# Mutating a minibinder against a bacterial DUF3806 domain-containing protein

Target, a bacterial DUF3806 domain-containing protein (possibly a single domain of it): MPVVFRTPFFQPIDGEDRETNPGVYGKALARWLVEALAARGVTVHGVIPEDFGWVVMVSREPCLLWYGCGNVEGSTDTWTIFPVAEPSVLQRLFHRVDVATEAGRLEAHLRALVPGIPQVADIAWS

Starting binder: QRFKSILEIADFYVKNLTRDNALRFVEEQTEFGFSPAKAQRLERFIRSGSASLEEIKEALRFAIRVRLRQRQHFERLRRRR

This is the structural model for those sequences.
């Protein structure tokens, strides 16, 4: 389940929107999420620039598990995180992946972590 | 509407790519509209010569999946305004 929230805590990092798009941020949020997940025993395997912001890659196998992190409509105050869980190519062949369980785990981490963001306000879960 | 999922869409566009038409696919950005920065990174990866065709296909498959998930999420946010 995706989340939107407001905080002044995350700011654009110089030059980051040349890796994404002009006015598209989320690197500070992604870096925070890496550390927050690590504190919960979740190892992140990459932080990747994308057209909307940043991907925090949790796993490629047996499920493709990641969080998308970005700002909303060019704001430096309003942020979003959305979890993605998909079967890997190999797991699709064997149909043994419980994607719903993995999606629930990604969401549970967000629900535990987002309220702890410094100065966070207006948390809305979709 | 022939596709059941984002996974099937990504597979459909990637399954028959070659190294040459993979570059063309990225450059044209007809279905997915990759940003110049993303397109440049994908082109460098493809041109590097160190990636196998299967690694190229997997990178493009992932790029398509990300784009479609992004589209779903941010479309939903706009409707809430």
């Amino acid at each position: 389940m995706p989340v939107v929230f407001r905080t002044p805590f995350f700011q654009p990092i110089d030059g980051e929107d040349r890796e994404t798009n002009p006015g598209v941020y989320g690197k500070a949020l992604a870096r925070w999420l890496v550390e927050a997940l690590a504190a919960r025993g979740v190892t992140v395997h990459g932080v990747i620039p994308e057209d909307f912001g940043w991907v925090v890659m949790v796993s490629r196998e047996p499920c493709l598990l990641w969080y998308g992190c970005g700002n909303v409509e060019g704001s430096t105050d309003t942020w979003t995180i959305f979890p993605v869980a998909e079967p890997s190519v190999l797991q699709r062949l064997f149909h043994r992946v419980d994607v719903a369980t993995e999606a629930g785990r990604l969401e549970a981490h967000l629900r535990a972590l987002v309220p702890g963001i410094p100065q966070v306000a207006d948390i809305a879960w979709s | 509407q022939r596709f059941k999922s984002i996974l099937e869409i990504a597979d459909f566009y990637v399954k028959n790519l070659t190294r040459d038409n993979a570059l063309r696919f990225v450059e044209e950005q007809t279905e997915f509209g990759f940003s110049p920065a993303k397109a440049q990174r994908l082109e460098r990866f493809i041109r590097s010569g160190s990636a196998s065709l299967e690694e190229i296909k997997e990178a493009l498959r992932f790029a398509i999946r990300v784009r479609l998930r992004q589209r779903q999420h941010f479309e939903r946010l706009r409707r809430r305004r």

All structures and outcomes were computed rather than measured, with each effect judged by comparing predicted interfaces.

1. Mutating binder Val66 to Ala, in helix 4, gave a predicted loss. Valine had rested against target Glu50 and Trp66, whereas alanine reached only Trp66. Binder Phe62 picked up target Val55 and Trp66, apparently without making up the difference. The starting design remained the baseline.

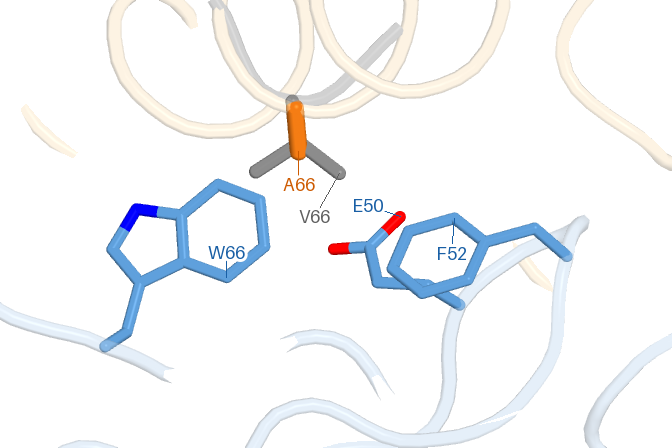
Val66 to Ala near target Glu50, Phe52 and Trp66, with the old side chain gray, the new one orange and target residues blue. Each close-up shows one of several predicted models, with close polar atoms joined by dashes; only those that persist from model to model count as bonds in the text.

2. Arg65 to Ser, in helix 4, produced a predicted gain. A salt bridge to target Glu86 became a hydrogen bond, and binder Phe62 gained contact with target Trp66. Since binder Arg69 already paired with that glutamate, a small polar neighbor may have fitted better than a second arginine. This design became the baseline.

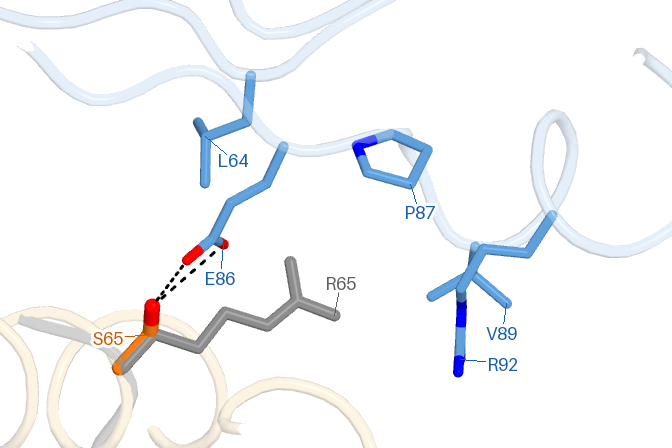
Arg65 to Ser, with target Leu64, Glu86 and Arg92.

3. Arg69 to Gln, in helix 4, left the prediction essentially unchanged. Glutamine still lay against target Trp66 and Val84, and it replaced the salt bridge to target Glu86 with a hydrogen bond, suggesting that a neutral donor could serve here. The baseline kept arginine.

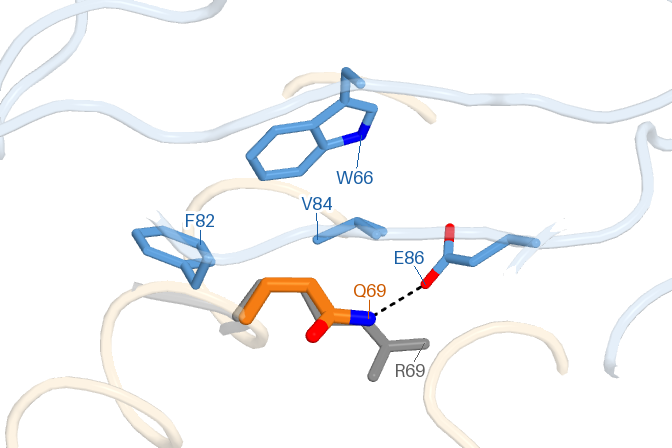
Arg69 to Gln, with target Trp66, Val84 and Glu86.

4. Ile6 to Met in helix 1, with Arg69 to Glu, Phe74 to Val and Leu77 to Gln in helix 4, brought a large predicted loss. Glu69 placed a negative charge beside target Glu86, Val74 lost target Phe52 and Thr80, and Gln77 gave up close packing against target Val4 and Thr80. Met6 gained a backbone hydrogen bond to target Glu86. Repulsion and lost packing were both plausible causes, but the trial could not separate them.

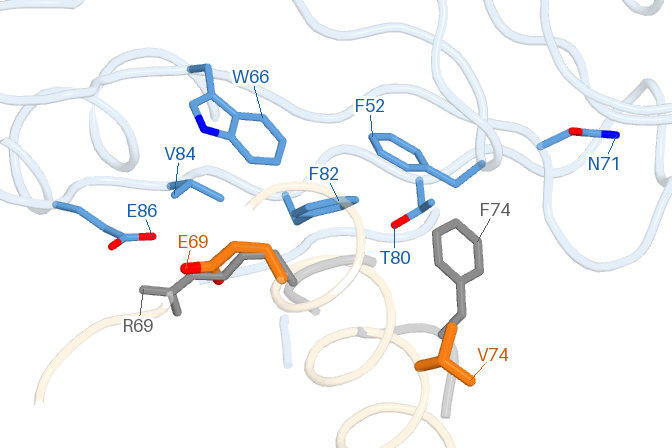
Arg69 to Glu and Phe74 to Val, with target Phe52, Trp66, Thr80 and Glu86.

5. Combining Ala37 to Leu and Lys38 to Arg in helix 3, His73 to Arg in helix 4 and Arg81 to Glu at the C terminus caused a large predicted loss. In the baseline, Lys38 and Arg81 had formed salt bridges with target Glu50 and Glu73, respectively, while His73 had nestled against target Pro2, Thr80 and Phe82. The mutant could not be placed reliably, so its contacts offered no explanation.

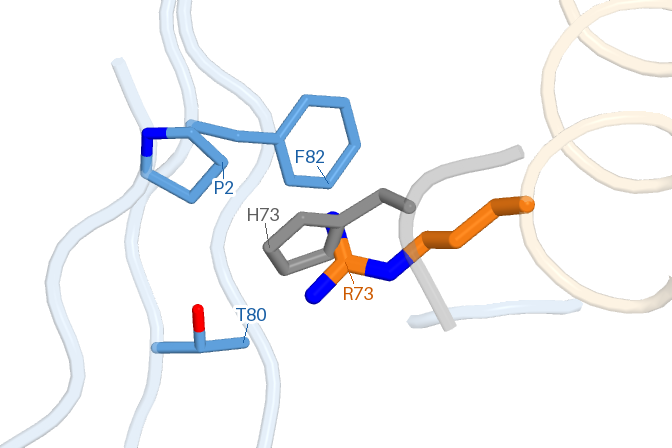
His73 to Arg, with target Pro2, Thr80 and Phe82.

6. Leu77 to Asn led to a large predicted loss. Leucine had covered target Val4 and Thr80, but asparagine made no lasting contact, and the hydrogen bond from binder Ser65 to target Glu86 also disappeared. A short polar side chain seemed poorly suited to this patch of methyl groups.

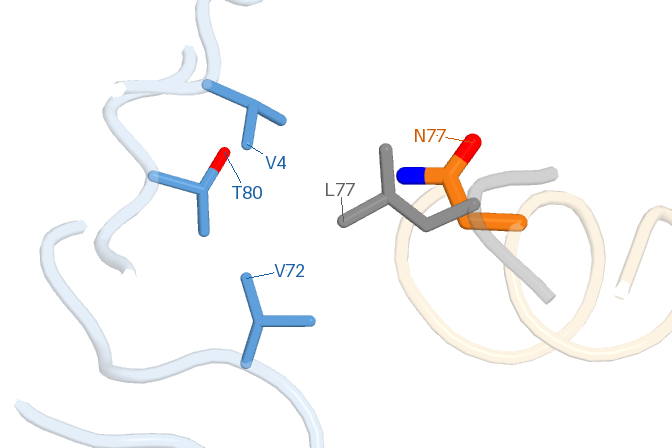
Leu77 to Asn, with target Val4, Val72 and Thr80.

7. For His73 to Tyr, the result was a large predicted loss. Tyrosine preserved the contacts with target Pro2, Thr80 and Phe82, including the hydrogen bond to Thr80. However, binder Leu77 lost its packing and binder Ser65 its hydrogen bond, so the larger ring may have unseated helix 4.

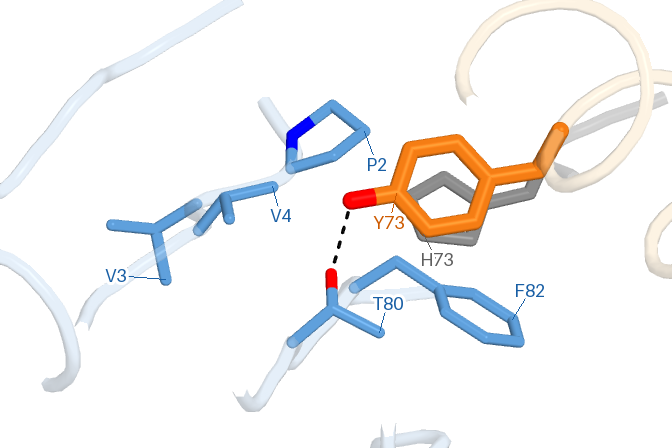
His73 to Tyr, with target Pro2, Val4, Thr80 and Phe82.

8. Arg81 to Asn was predicted to be neutral. The salt bridge to target Glu73 vanished without replacement, suggesting that this pairing at the end of the chain contributed little. The baseline stood.

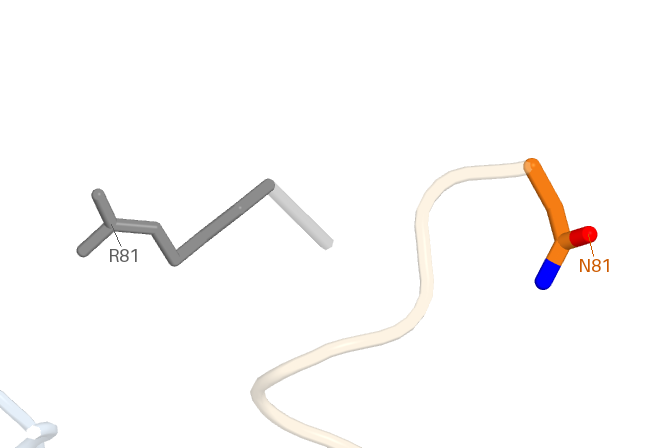
Arg81 to Asn, with the old binder superimposed on the new pose.

9. Phe62 to Ile, Val66 to Phe, Arg69 to Tyr and Gln70 to Asn, all in helix 4, gave a large predicted loss. Ile62 kept target Leu64 but lost Met57 and Trp66, while Phe66 spread onto target Val55 and Met57. Tyr69 traded the salt bridge with target Glu86 for a hydrogen bond, and Asn70 no longer reached target Asp51. Moving the aromatic bulk along the helix may have spoiled the fit, though no mutation was isolated.

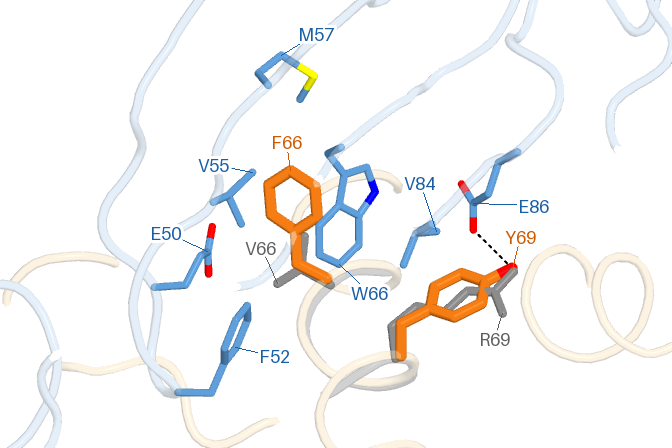
Val66 to Phe and Arg69 to Tyr, with target Val55, Met57, Trp66 and Glu86.

10. Phe34 to Tyr, in a binder loop, made no appreciable difference to the prediction. Both rings merely grazed target Asp51, so the added hydroxyl apparently had little to offer. The mutation was not kept.

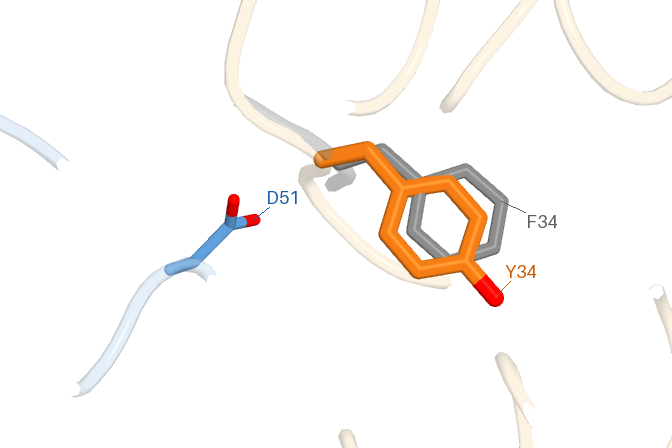
Phe34 to Tyr, with target Asp51.

11. Val66 to Ala, now on the Ser65 baseline, yielded a predicted loss. Alanine retained target Glu50 and Trp66 but lost Phe52, while binder Phe62 gained target Val55. As in trial 1, shortening this side chain alone appeared to sacrifice useful packing.

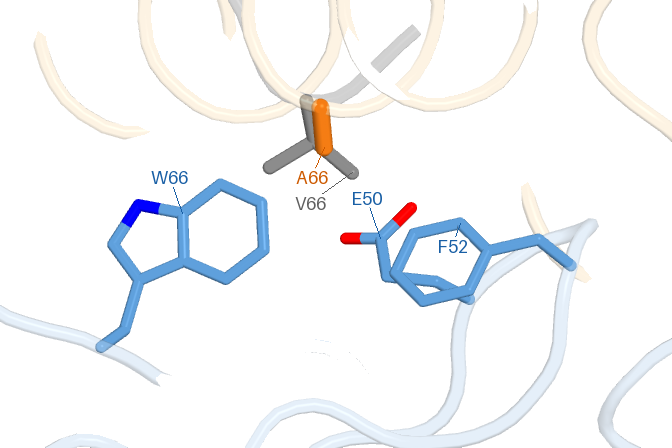
Val66 to Ala, with target Glu50, Phe52 and Trp66.

12. Asp11 to Tyr in helix 1, together with Ala37 to His, Gln70 to Arg and Arg81 to Asn, resulted in a large predicted loss. Tyr11 met target Val89, His37 bonded to the backbone of target Arg18, and Arg70 paired with target Asp51. Against this, positions 11 and 81 lost their salt bridges to target Arg92 and Glu73, and binder Ser35 and Arg41 each lost a hydrogen bond. Trial 8 made Asn81 an unlikely sole cause, but the other mutations could not be told apart.

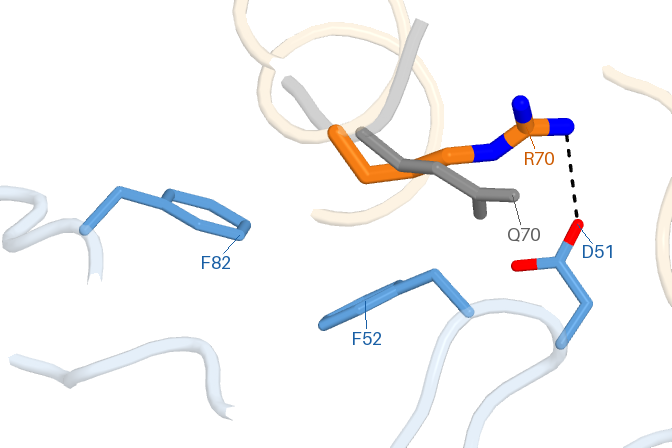
Gln70 to Arg, with target Asp51, Phe52 and Phe82.

13. Leu7 to Glu in helix 1, with Val66 to Ala, Gln70 to Gly and Arg76 to Glu in helix 4, brought a predicted gain. The mutated residues' contacts did not explain it. Glu7 lost target Pro87 and sat near the like charge of target Glu86, Ala66 and Gly70 gave up packing on target Phe52, and Glu76 had no stable partner. Elsewhere, binder Lys38 gained a salt bridge to target Asp51 and packing against Glu50, and binder Ser35 bonded to the backbone of target Thr20. Smaller side chains may have let this region settle closer, although Ala66 alone had twice given a predicted loss. All four mutations entered the baseline.

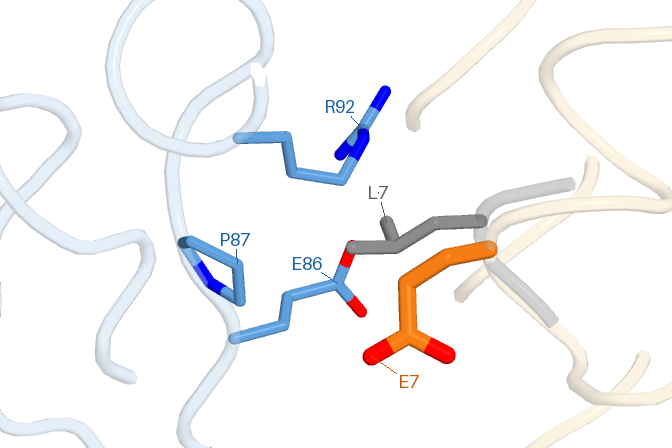
Leu7 to Glu, with target Glu86, Pro87 and Arg92.

14. With Asp11 to Trp, Ser35 to Gln, Ala66 to Lys and Arg80 to Ser, the predicted loss was large. Trp11 lost target Arg92, Gln35 in the loop lost both hydrogen bonds to target Asp51, and Ser80 in helix 4 left target Ser126. Lys66 formed a salt bridge with target Glu50, but binder Lys38 lost its bridge to target Asp51. Disruption around this acidic loop was one possible cause.

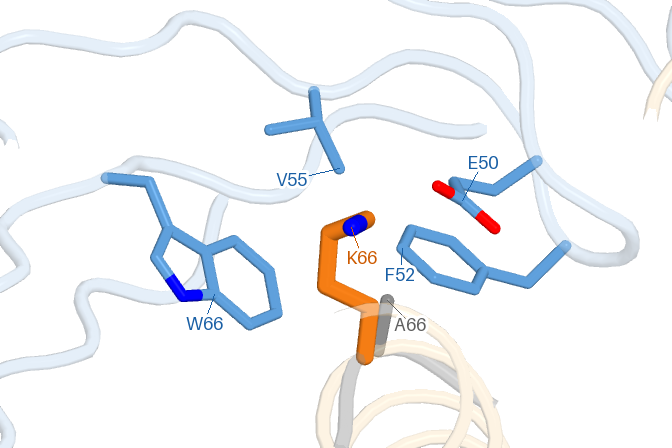
Ala66 to Lys, with target Glu50, Phe52, Val55 and Trp66.

15. Asp11 to Gln, His73 to Asp, Phe74 to Trp and Arg78 to His produced a large predicted loss. None of the new residues held a stable contact. The bridge to target Arg92 went, as did the ring contacts with target Pro2, Phe52, Thr80 and Phe82. Binder Leu77 also lost its partners, suggesting that the end of helix 4 had lifted away.

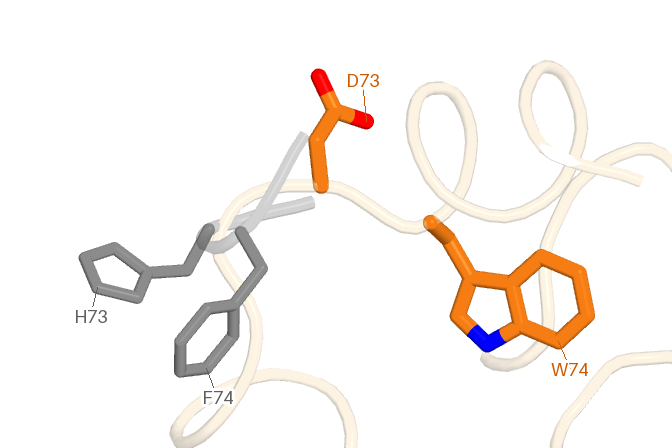
Phe74 to Trp and His73 to Asp, with the old binder superimposed on the new pose.

16. Changing Lys38 to Leu gave a predicted loss. Lysine had bridged both target Glu50 and Asp51, whereas leucine only brushed Glu50. Binder Arg67 gained a bridge to target Asp51, but binder Ser35 and Arg41 lost hydrogen bonds. The lysine's charge probably helped hold this polar network together.

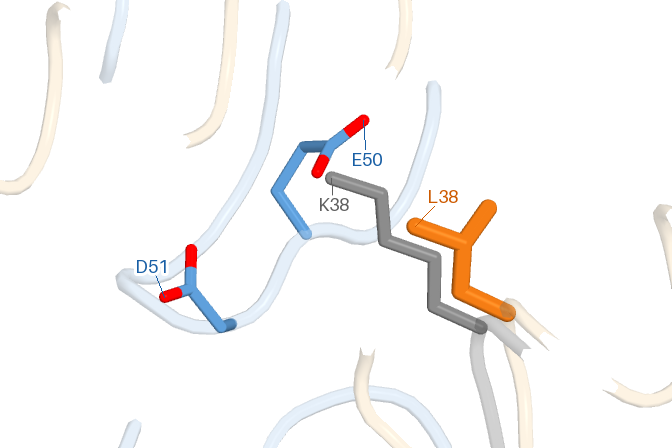
Lys38 to Leu, with target Glu50 and Asp51.

17. Asp11 to Thr, Phe34 to Leu, Phe62 to Met and His73 to Val together caused a large predicted loss. Met62 kept target Val55, Met57, Leu64 and Trp66, and Leu34 remained peripheral. Thr11 lost the bridge to target Arg92, Val73 lost the hydrogen bond to target Thr80, and binder Lys38 lost its bridge to target Asp51. These polar contacts offered the likelier explanation, without singling out a mutation.

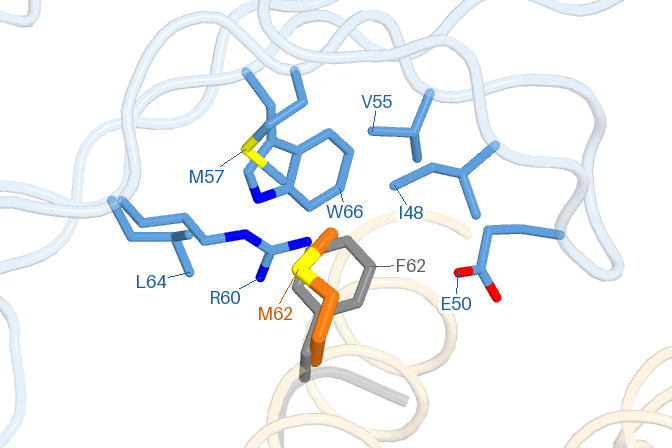
Phe62 to Met, with target Val55, Met57, Leu64 and Trp66.

The best design came from trial 13 and carried Leu7 to Glu, Arg65 to Ser, Val66 to Ala, Gln70 to Gly and Arg76 to Glu. It showed a large predicted gain over the start, with a confidently modelled interface.

Final binder: QRFKSIEEIADFYVKNLTRDNALRFVEEQTEFGFSPAKAQRLERFIRSGSASLEEIKEALRFAISARLRGRQHFEELRRRR

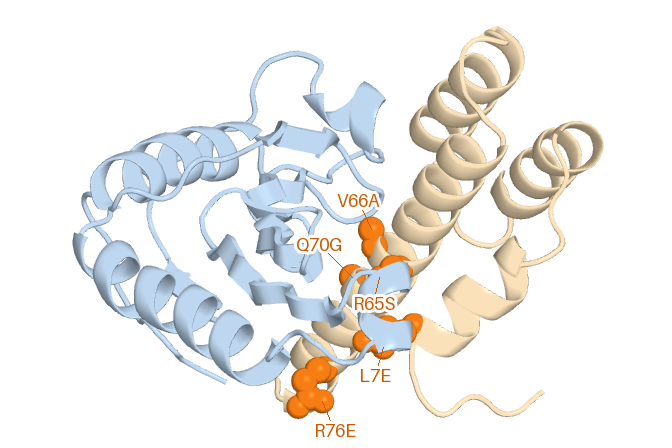
The final complex, with the target pale blue, the binder pale orange and side chains that differ from the start as orange spheres.

Overall, the predictions favored a binder whose helix 4 covered the target's nonpolar surface, with Phe62 against target Val55, Met57, Leu64 and Trp66, Phe74 against target Phe52, and Leu77 against target Val4 and Thr80. Of these three, only Leu77 was tested alone. At position 73 they favored histidine, a compact ring able to hydrogen-bond to target Thr80.

Around target Glu86, the predictions preferred serine to arginine at position 65 and accepted arginine or glutamine at 69. Target Glu50 and Asp51 were best served by a positive Lys38, with binder Ser35 and Arg41 supplying nearby hydrogen bonds. Binder Asp11 opposite target Arg92 also appeared worth keeping, although it was only ever changed alongside other residues.

The predictions disfavored a short polar residue at binder position 77, tyrosine at 73 and leucine at 38, while tolerating Tyr34 and Asn81. Small residues at 66 and 70 were favored only in combination with Glu7 and Glu76, and trimming Val66 alone was a change to avoid.